The target is a Streptomyces cyclase/dehydrase from Saccharospirillaceae.

Target sequence: MIEIHRSALVLVPSHELYNLINDIEAYPQFLDGVAESRVLSASPTEMVGELLIRKAGIERRLVTRNRLTAPERIEMTLEDGPLDSLEGVWSIQSLNEQGCKVSLDLSFSAGRGLKSFTFNRVFKQVADSMVNAFVERAHALSR

Starting binder: SEEEKEIAKLIRRIFRLAFGQGPEILSFLNDLVYELLMKLKAMLPGKDPVVEFSENEKDTEEEQRELLEKLLAIKKAREQ

Structure prediction before any mutation:
């Protein structure tokens, strides 16, 4: 079981950061390792998203089903992909009207086969960098 | 960078302290965290601050109490 637990303080209102995290169609613009993204379905409380992960010679698709509680929580589960399991939570805690704390808590397990083993390592690298990337993106957009 | 690290450490300490306070103190401490983040930003040319949390950096209850006393004195001074 691979686990990622990252958190940071962000100088934007919580709803702006939530919208950025939930806007997966923008991910290829600033997330290293996300080559393509697509919203397969969306409602106020649920979004199914597809990411094409491309890094270090690996290219694989990942589909998550996300339960949405705006602006404070996005709960992710694996719908399809080269993993046996994935569960994750984005948590956003308001600091004040102009700042927040973001946390990513993510757990996933290796799929079977050679390609799945290499994907686990690549996906870990992508996921490990996401909190900082969202912080930098949020600040760049608010200028 | 040493000053930046100390400011980041103080931010984390104050943020953790604010959790569990009543609404007025919580609001003041959150605003103070924001002020310190803005100070840190001003020290970073062309970049924005990234303040991450570590589970290994927690104050003792005595350290928390001492910090709270100092911060409440600041709050009182500002209300003058």

All structures here are computer models, and all effects on binding are predicted from them, not measured.

What does Ile11Ala do in the binder's first helix?

Prediction: A large gain in binding. Both isoleucine and alanine only graze the target's Leu9, so the contacts do not explain the advantage of the smaller side chain. This mutant becomes the working design.

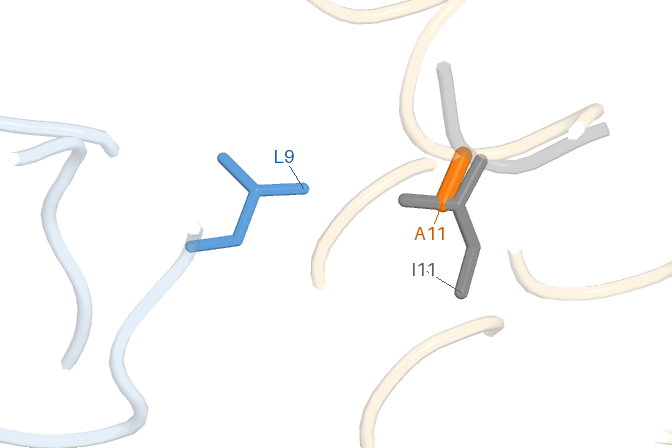
Ile11Ala beside Leu9, with the old side chain gray, the new one orange and target residues blue. Dashes in these pictures mark polar contacts in a single prediction; only those that persist from model to model count as bonds in the text.

What if Glu52Asp shortens an acidic side chain in the binder's loop?

Prediction: The effect is strongly negative. Glu52 lightly touches the target's Ser7, Ala8, Val131 and Asn132, whereas the aspartate mutant cannot be placed reliably on the target. Keeping the charge is apparently not enough.

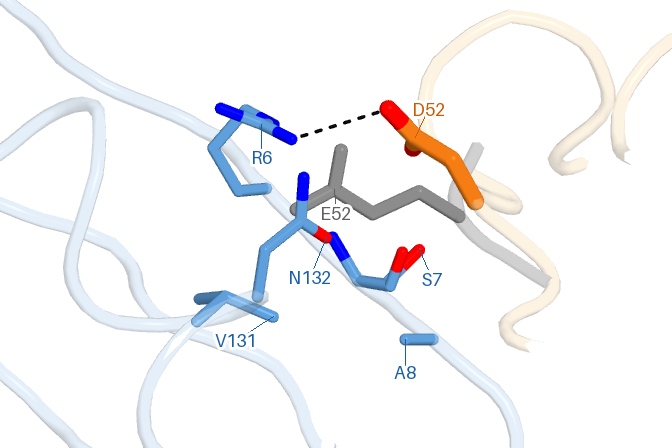
Glu52Asp with target residues Arg6, Ser7, Ala8, Val131 and Asn132.

How does Phe53Tyr, at the next loop position, fare?

Prediction: Binding is expected to diminish sharply. Phe53 forms a backbone hydrogen bond with the target's Ser7 and lies against Ser7, Ala8, Leu9 and Lys101, all in strands. Tyrosine yields no dependable binding arrangement, suggesting that its added hydroxyl is poorly accommodated.

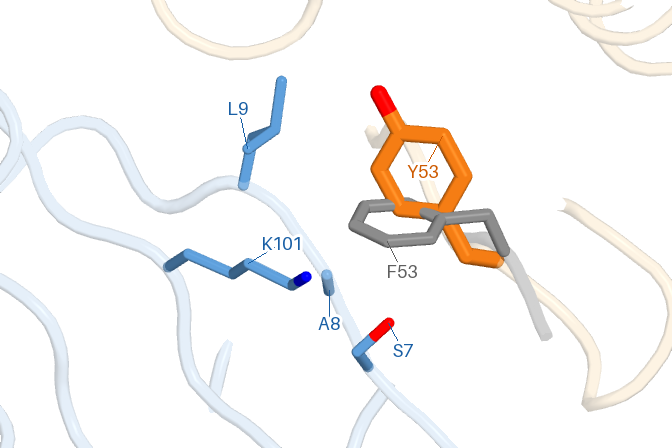
Phe53Tyr with target residues Ser7, Ala8, Leu9 and Lys101.

What comes of putting an aromatic ring in the loop with Glu52Trp?

Prediction: A large loss. Glutamate skims the target's Ser7, Ala8, Val131 and Asn132, but with tryptophan the binder's placement is uncertain. Together with the aspartate result, this suggests that both length and chemistry matter here.

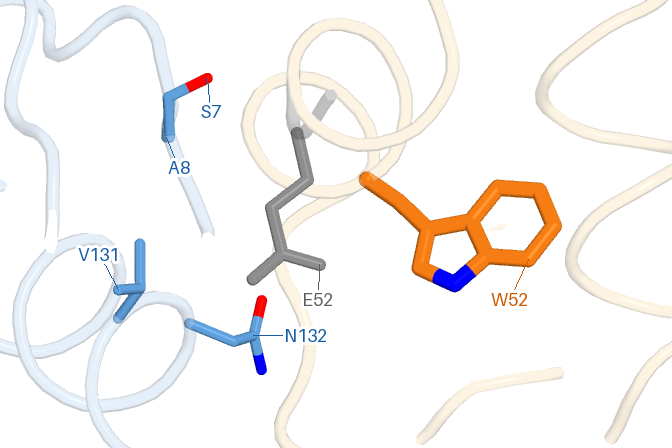
Glu52Trp with target residues Ser7, Ala8, Val131 and Asn132.

How does Asp48Leu, earlier in the loop, affect binding?

Prediction: The effect is negative. Leucine still rests against the target's His139, but cannot form aspartate's salt bridge to the target's Arg143. Losing that charge pair is the likely cost.

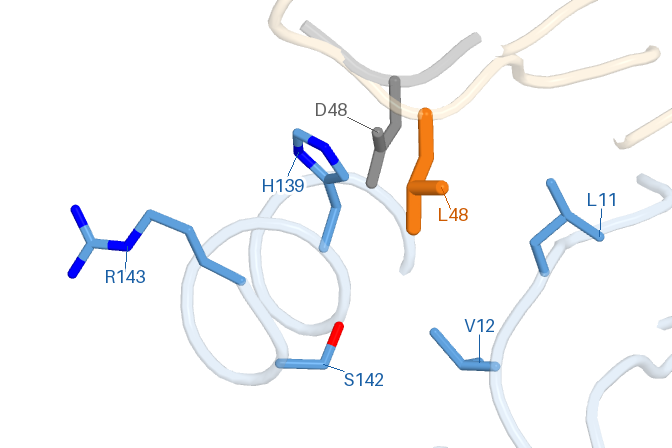
Asp48Leu with target residues including Leu11, His139 and Arg143.

What happens when Phe19Gln in the first helix joins Asp31Gln in the second?

Prediction: The pair is expected to boost binding. Neither original residue has a steady target contact, whereas Gln19 hydrogen-bonds to the target's Gln93, and Gln31 to its Asn96. Amides suit such partners because they both donate and accept hydrogen bonds. The binder's Glu52 also gains a salt bridge to the target's Arg6. Neither substitution can be credited alone, and both enter the working design.

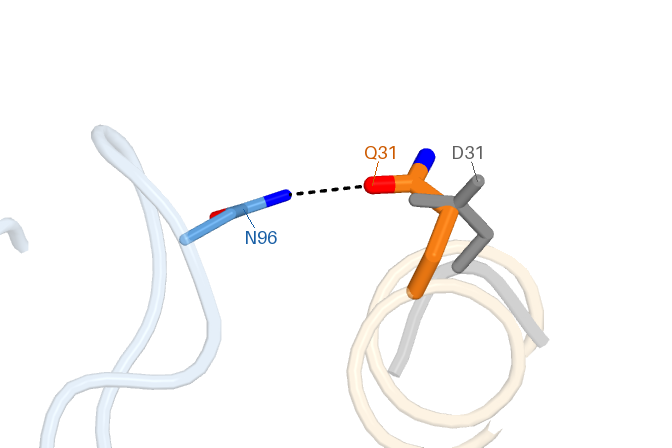
Asp31Gln with the target's Asn96.

What does Tyr34Glu do in the second helix?

Prediction: A large loss. Tyrosine lies against the target's Leu11, Asn96 and Gln98, while glutamate finds no lasting partner. The binder shifts, and its Gln31 loses the hydrogen bond to the target's Asn96. The broad ring probably provides packing that a charged, flexible chain cannot.

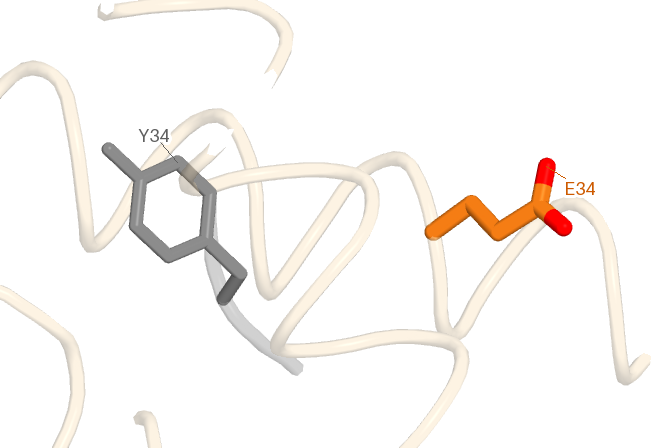
Tyr34Glu, with the previous binder superimposed on the new pose.

And Lys41Ile, farther along that helix?

Prediction: The effect is strongly negative. Lys41 leans on the target's Leu11, but isoleucine holds no steady contact. The binder moves, taking its Phe15 away from the target's Leu9, Gln93 and Leu95. New contacts from binder residues Glu61, Gln64 and Arg65 do not compensate.

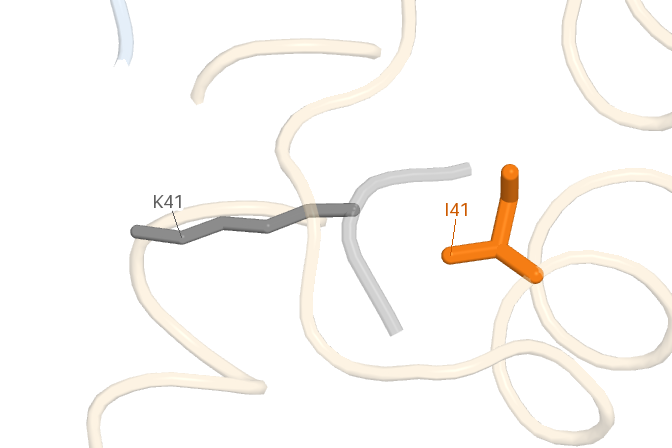
Lys41Ile, with the earlier binder overlaid on the new pose.

How do Leu37Val and Lys41Glu fare together in the second helix?

Prediction: They greatly diminish modelled binding. Leu37 covers the target's Leu9 and Leu11, and Lys41 also meets Leu11, but the mutant has no reliable placement. Shortening one side chain or reversing the other's charge could disturb this hydrophobic patch, and their effects cannot be separated.

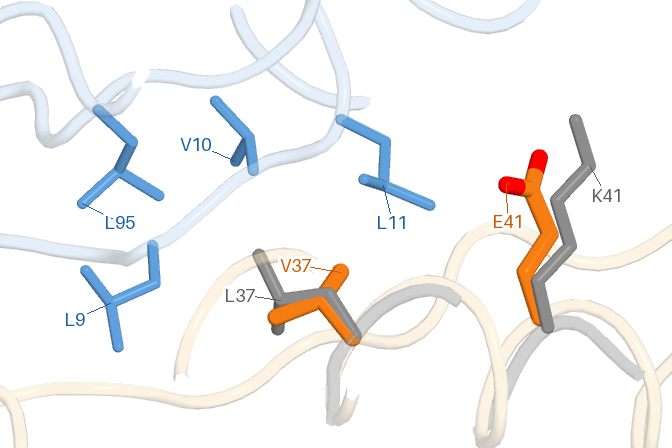
Leu37Val and Lys41Glu overlaid on the earlier pose, with target residues Leu9, Val10, Leu11 and Leu95.

What if Asn30Trp adds bulk to the second helix?

Prediction: A large loss. Tryptophan keeps asparagine's contact with the target's Leu95 and also reaches its Gln93, while the binder's Phe15 loses contact with Gln93. The ring may disturb neighboring packing, though the contacts hardly explain so steep a drop.

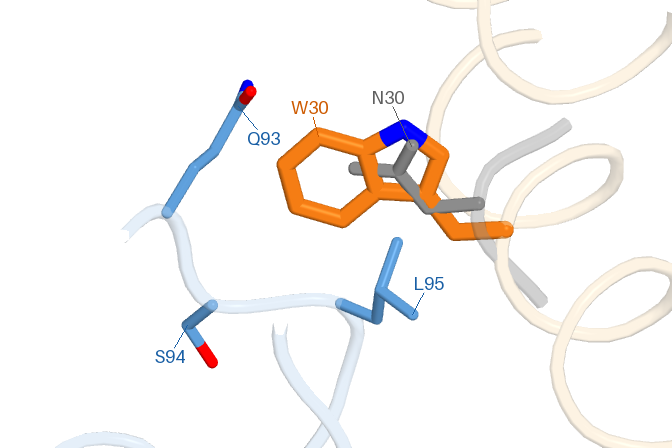
Asn30Trp with target residues Gln93, Ser94 and Leu95.

What if Asn30Gly removes that side chain?

Prediction: This too is strongly negative. Asparagine sits against the target's Leu95, whereas the glycine mutant gives no trustworthy complex. Glycine offers little packing surface and can loosen a helix. With tryptophan also disfavored, an intermediate size may fit best.

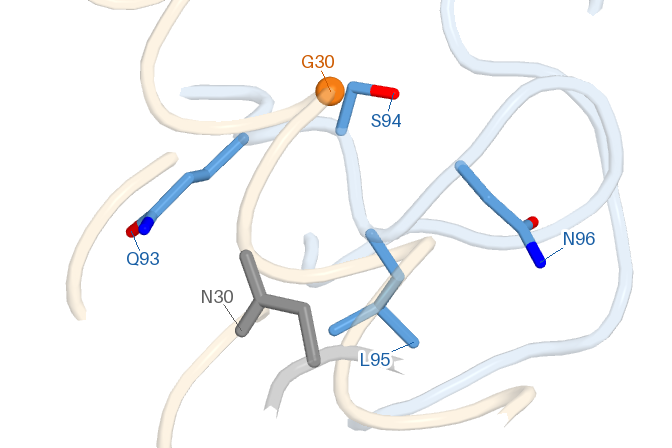
Asn30Gly overlaid on the earlier pose, with target residues Gln93, Ser94, Leu95 and Asn96.

What is the effect of Leu26Lys, also in the second helix?

Prediction: It is positive. Leucine has no steady target contact, and lysine just brushes the target's Gln93. Elsewhere, the binder's Val50 gains packing against the target's Val10, while its Phe15 leaves Gln93. A long polar side chain may suit this edge of the interface, though the direct contact is slight. Lys26 joins the working design.

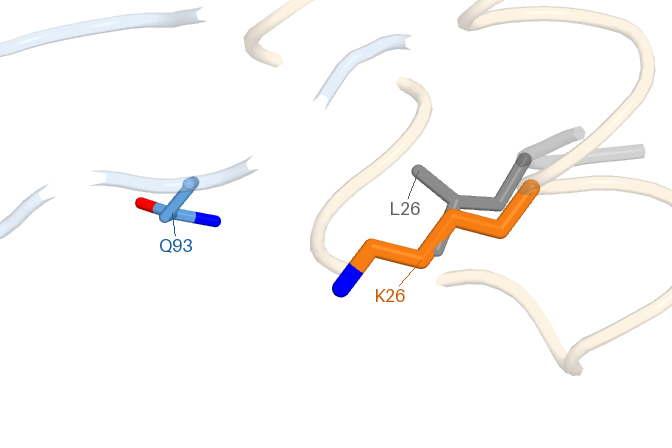
Leu26Lys with the target's Gln93.

With Lys26 in place, what does Lys41Ile do?

Prediction: Again a large loss. Position 41 gives up the target's Leu11, the binder shifts, and its Phe15 leaves the target's Leu9, Leu95 and Lys101. New contacts from binder residues Gly46, Asp48 and Val50 do not offset this. Lysine's long hydrocarbon stem may reach where branched isoleucine cannot.

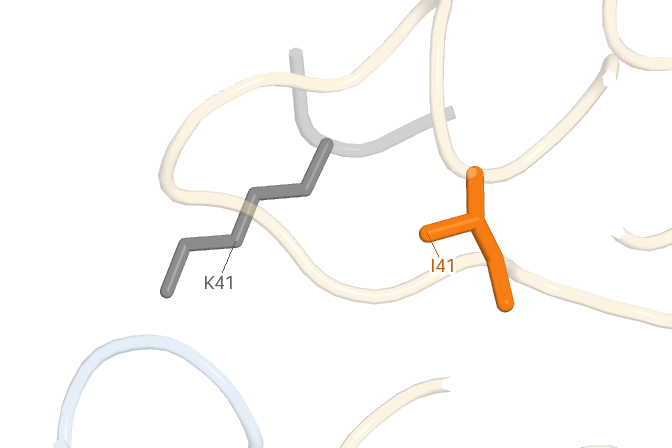
Lys41Ile, with the preceding binder superimposed on the new pose.

What follows from pairing Pro49Ser with Phe53Lys in the loop?

Prediction: Computed binding diminishes sharply. Position 49 trades the target's Leu11 for Val10. Lys53 merely grazes the target's Arg6, losing phenylalanine's strand packing and backbone hydrogen bond. The binder shifts, and its Asp48 loses the salt bridge to the target's Arg143. Either substitution could be responsible.

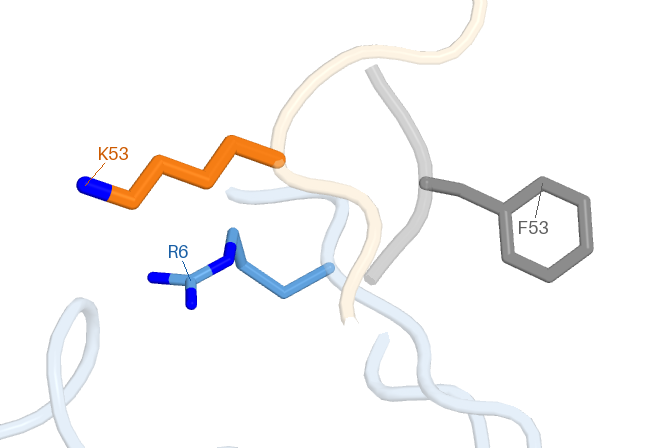
Phe53Lys near the target's Arg6, with the previous binder overlaid on the new pose.

How does Arg12Leu in the first helix fare?

Prediction: The effect is negative. Both residues make only glancing contact with the target's Leu9, so the cause may be indirect. The binder's Glu52 swaps its salt bridge to the target's Arg6 for a hydrogen bond to Asn132. The binder's Val33 also loses Leu9, although its Phe15 regains the target's Gln93.

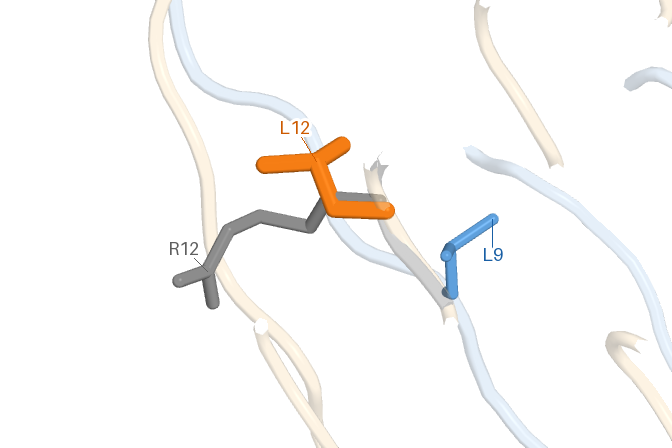
Arg12Leu with the target's Leu9.

What about Leu37Met in the second helix?

Prediction: Essentially no change. Methionine covers the target's Leu9, Val10 and Leu11 as leucine does, though the binder's Gln31 loses its hydrogen bond to the target's Asn96. A similarly sized hydrophobic residue seems acceptable, but the working design keeps leucine.

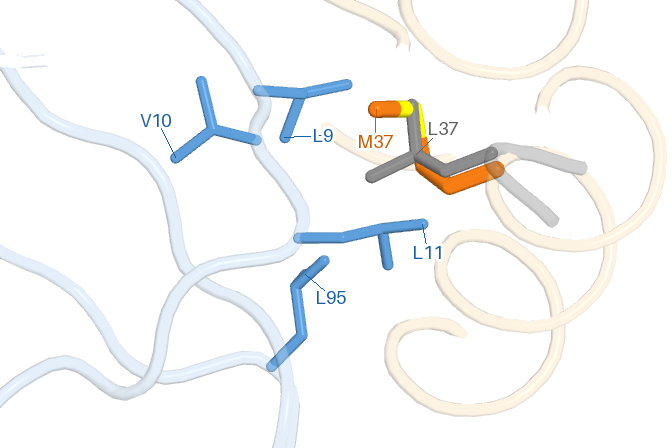
Leu37Met with target residues Leu9, Val10, Leu11 and Leu95.

What does Phe53Tyr do in the current working design?

Prediction: A large loss, as before. Tyrosine here keeps the backbone hydrogen bond to the target's Ser7 and contact with Ser7 and Lys101, but loses Ala8 and Leu9. The binder's Val33 also leaves Leu9. The hydroxyl may keep the ring from settling on this nonpolar patch.

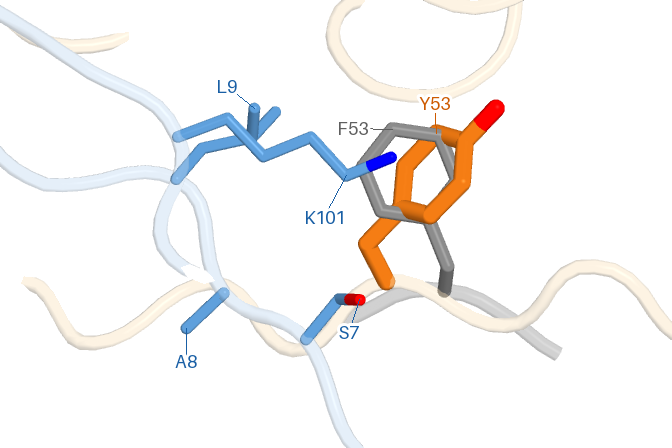
Phe53Tyr beside target residues Ser7, Ala8, Leu9 and Lys101.

And if Phe53Gln replaces the ring with an amide?

Prediction: The effect is negative, though milder than with tyrosine. Glutamine preserves the backbone hydrogen bond and packing against the target's Ser7 and Leu9, but loses Ala8 and Lys101. Retaining Leu9 may soften the cost of covering less surface.

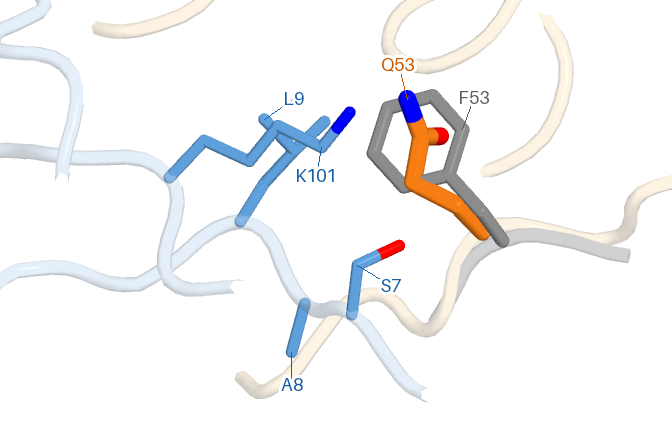
Phe53Gln with target residues Ser7, Ala8, Leu9 and Lys101.

How do the loop substitutions Phe53Ser and Glu55Asp act together?

Prediction: They bring a large loss. Ser53 only brushes the target's Ser7, without phenylalanine's backbone hydrogen bond or broad packing, and Asp55 loses glutamate's faint contact with the target's His5. The binder adopts a different pose. Losing the ring plausibly contributes, but Glu55Asp is not tested alone.

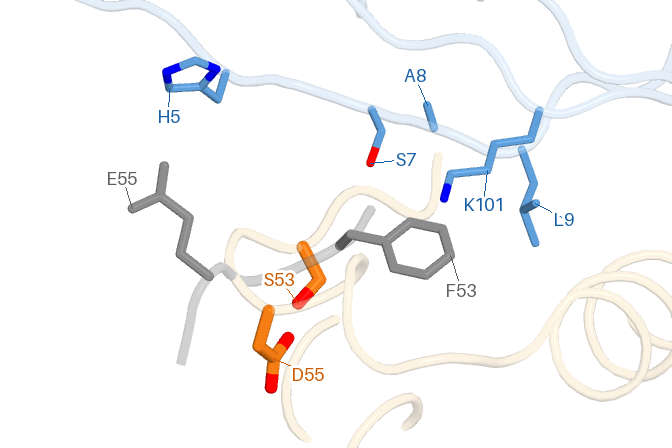
Phe53Ser and Glu55Asp with target residues His5, Ser7, Ala8, Leu9 and Lys101.

Which design comes out best?

The design carrying Ile11Ala, Phe19Gln, Leu26Lys and Asp31Gln is predicted to bind far better than the start, and its interface is modelled with confidence.

Final binder: SEEEKEIAKLARRIFRLAQGQGPEIKSFLNQLVYELLMKLKAMLPGKDPVVEFSENEKDTEEEQRELLEKLLAIKKAREQ

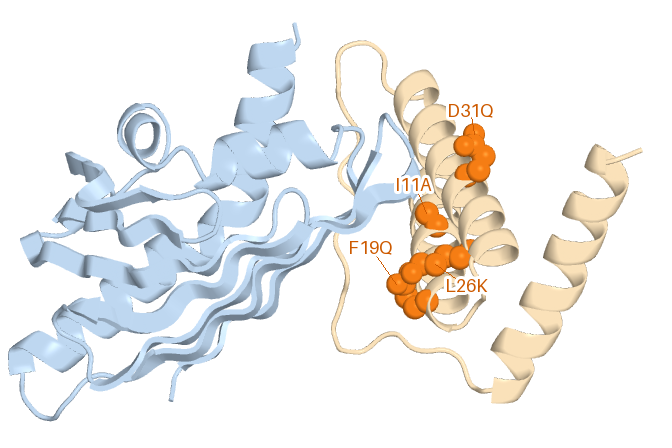
The final complex, with the target pale blue, the binder pale orange and side chains that differ from the start as orange spheres.

What does this target want from a binder?

The predictions favor nonpolar packing over the target's Leu9, Val10, Leu11 and Leu95. The binder's helices supply it through Phe15, Val33 and Met38, an aromatic Tyr34, leucine or methionine at 37, and the long side chain of Lys41. In the loop, Val51 and Phe53 make backbone hydrogen bonds to the target's Leu9 and Ser7, with phenylalanine preferred over every replacement tried at 53.

Around this core, they favor acidic Asp48 and Glu52 opposite the target's Arg143 and Arg6, and glutamines at 19 and 31, tested together, opposite its Gln93 and Asn96. A small Ala11, basic Arg12 and Lys26, and a medium-sized Asn30 are also preferred in the binder. They disfavor glutamate at 34, isoleucine at 41, leucine at 48, glycine or tryptophan at 30, and tryptophan at 52. Even the seemingly conservative Glu52Asp and Phe53Tyr bring large predicted losses.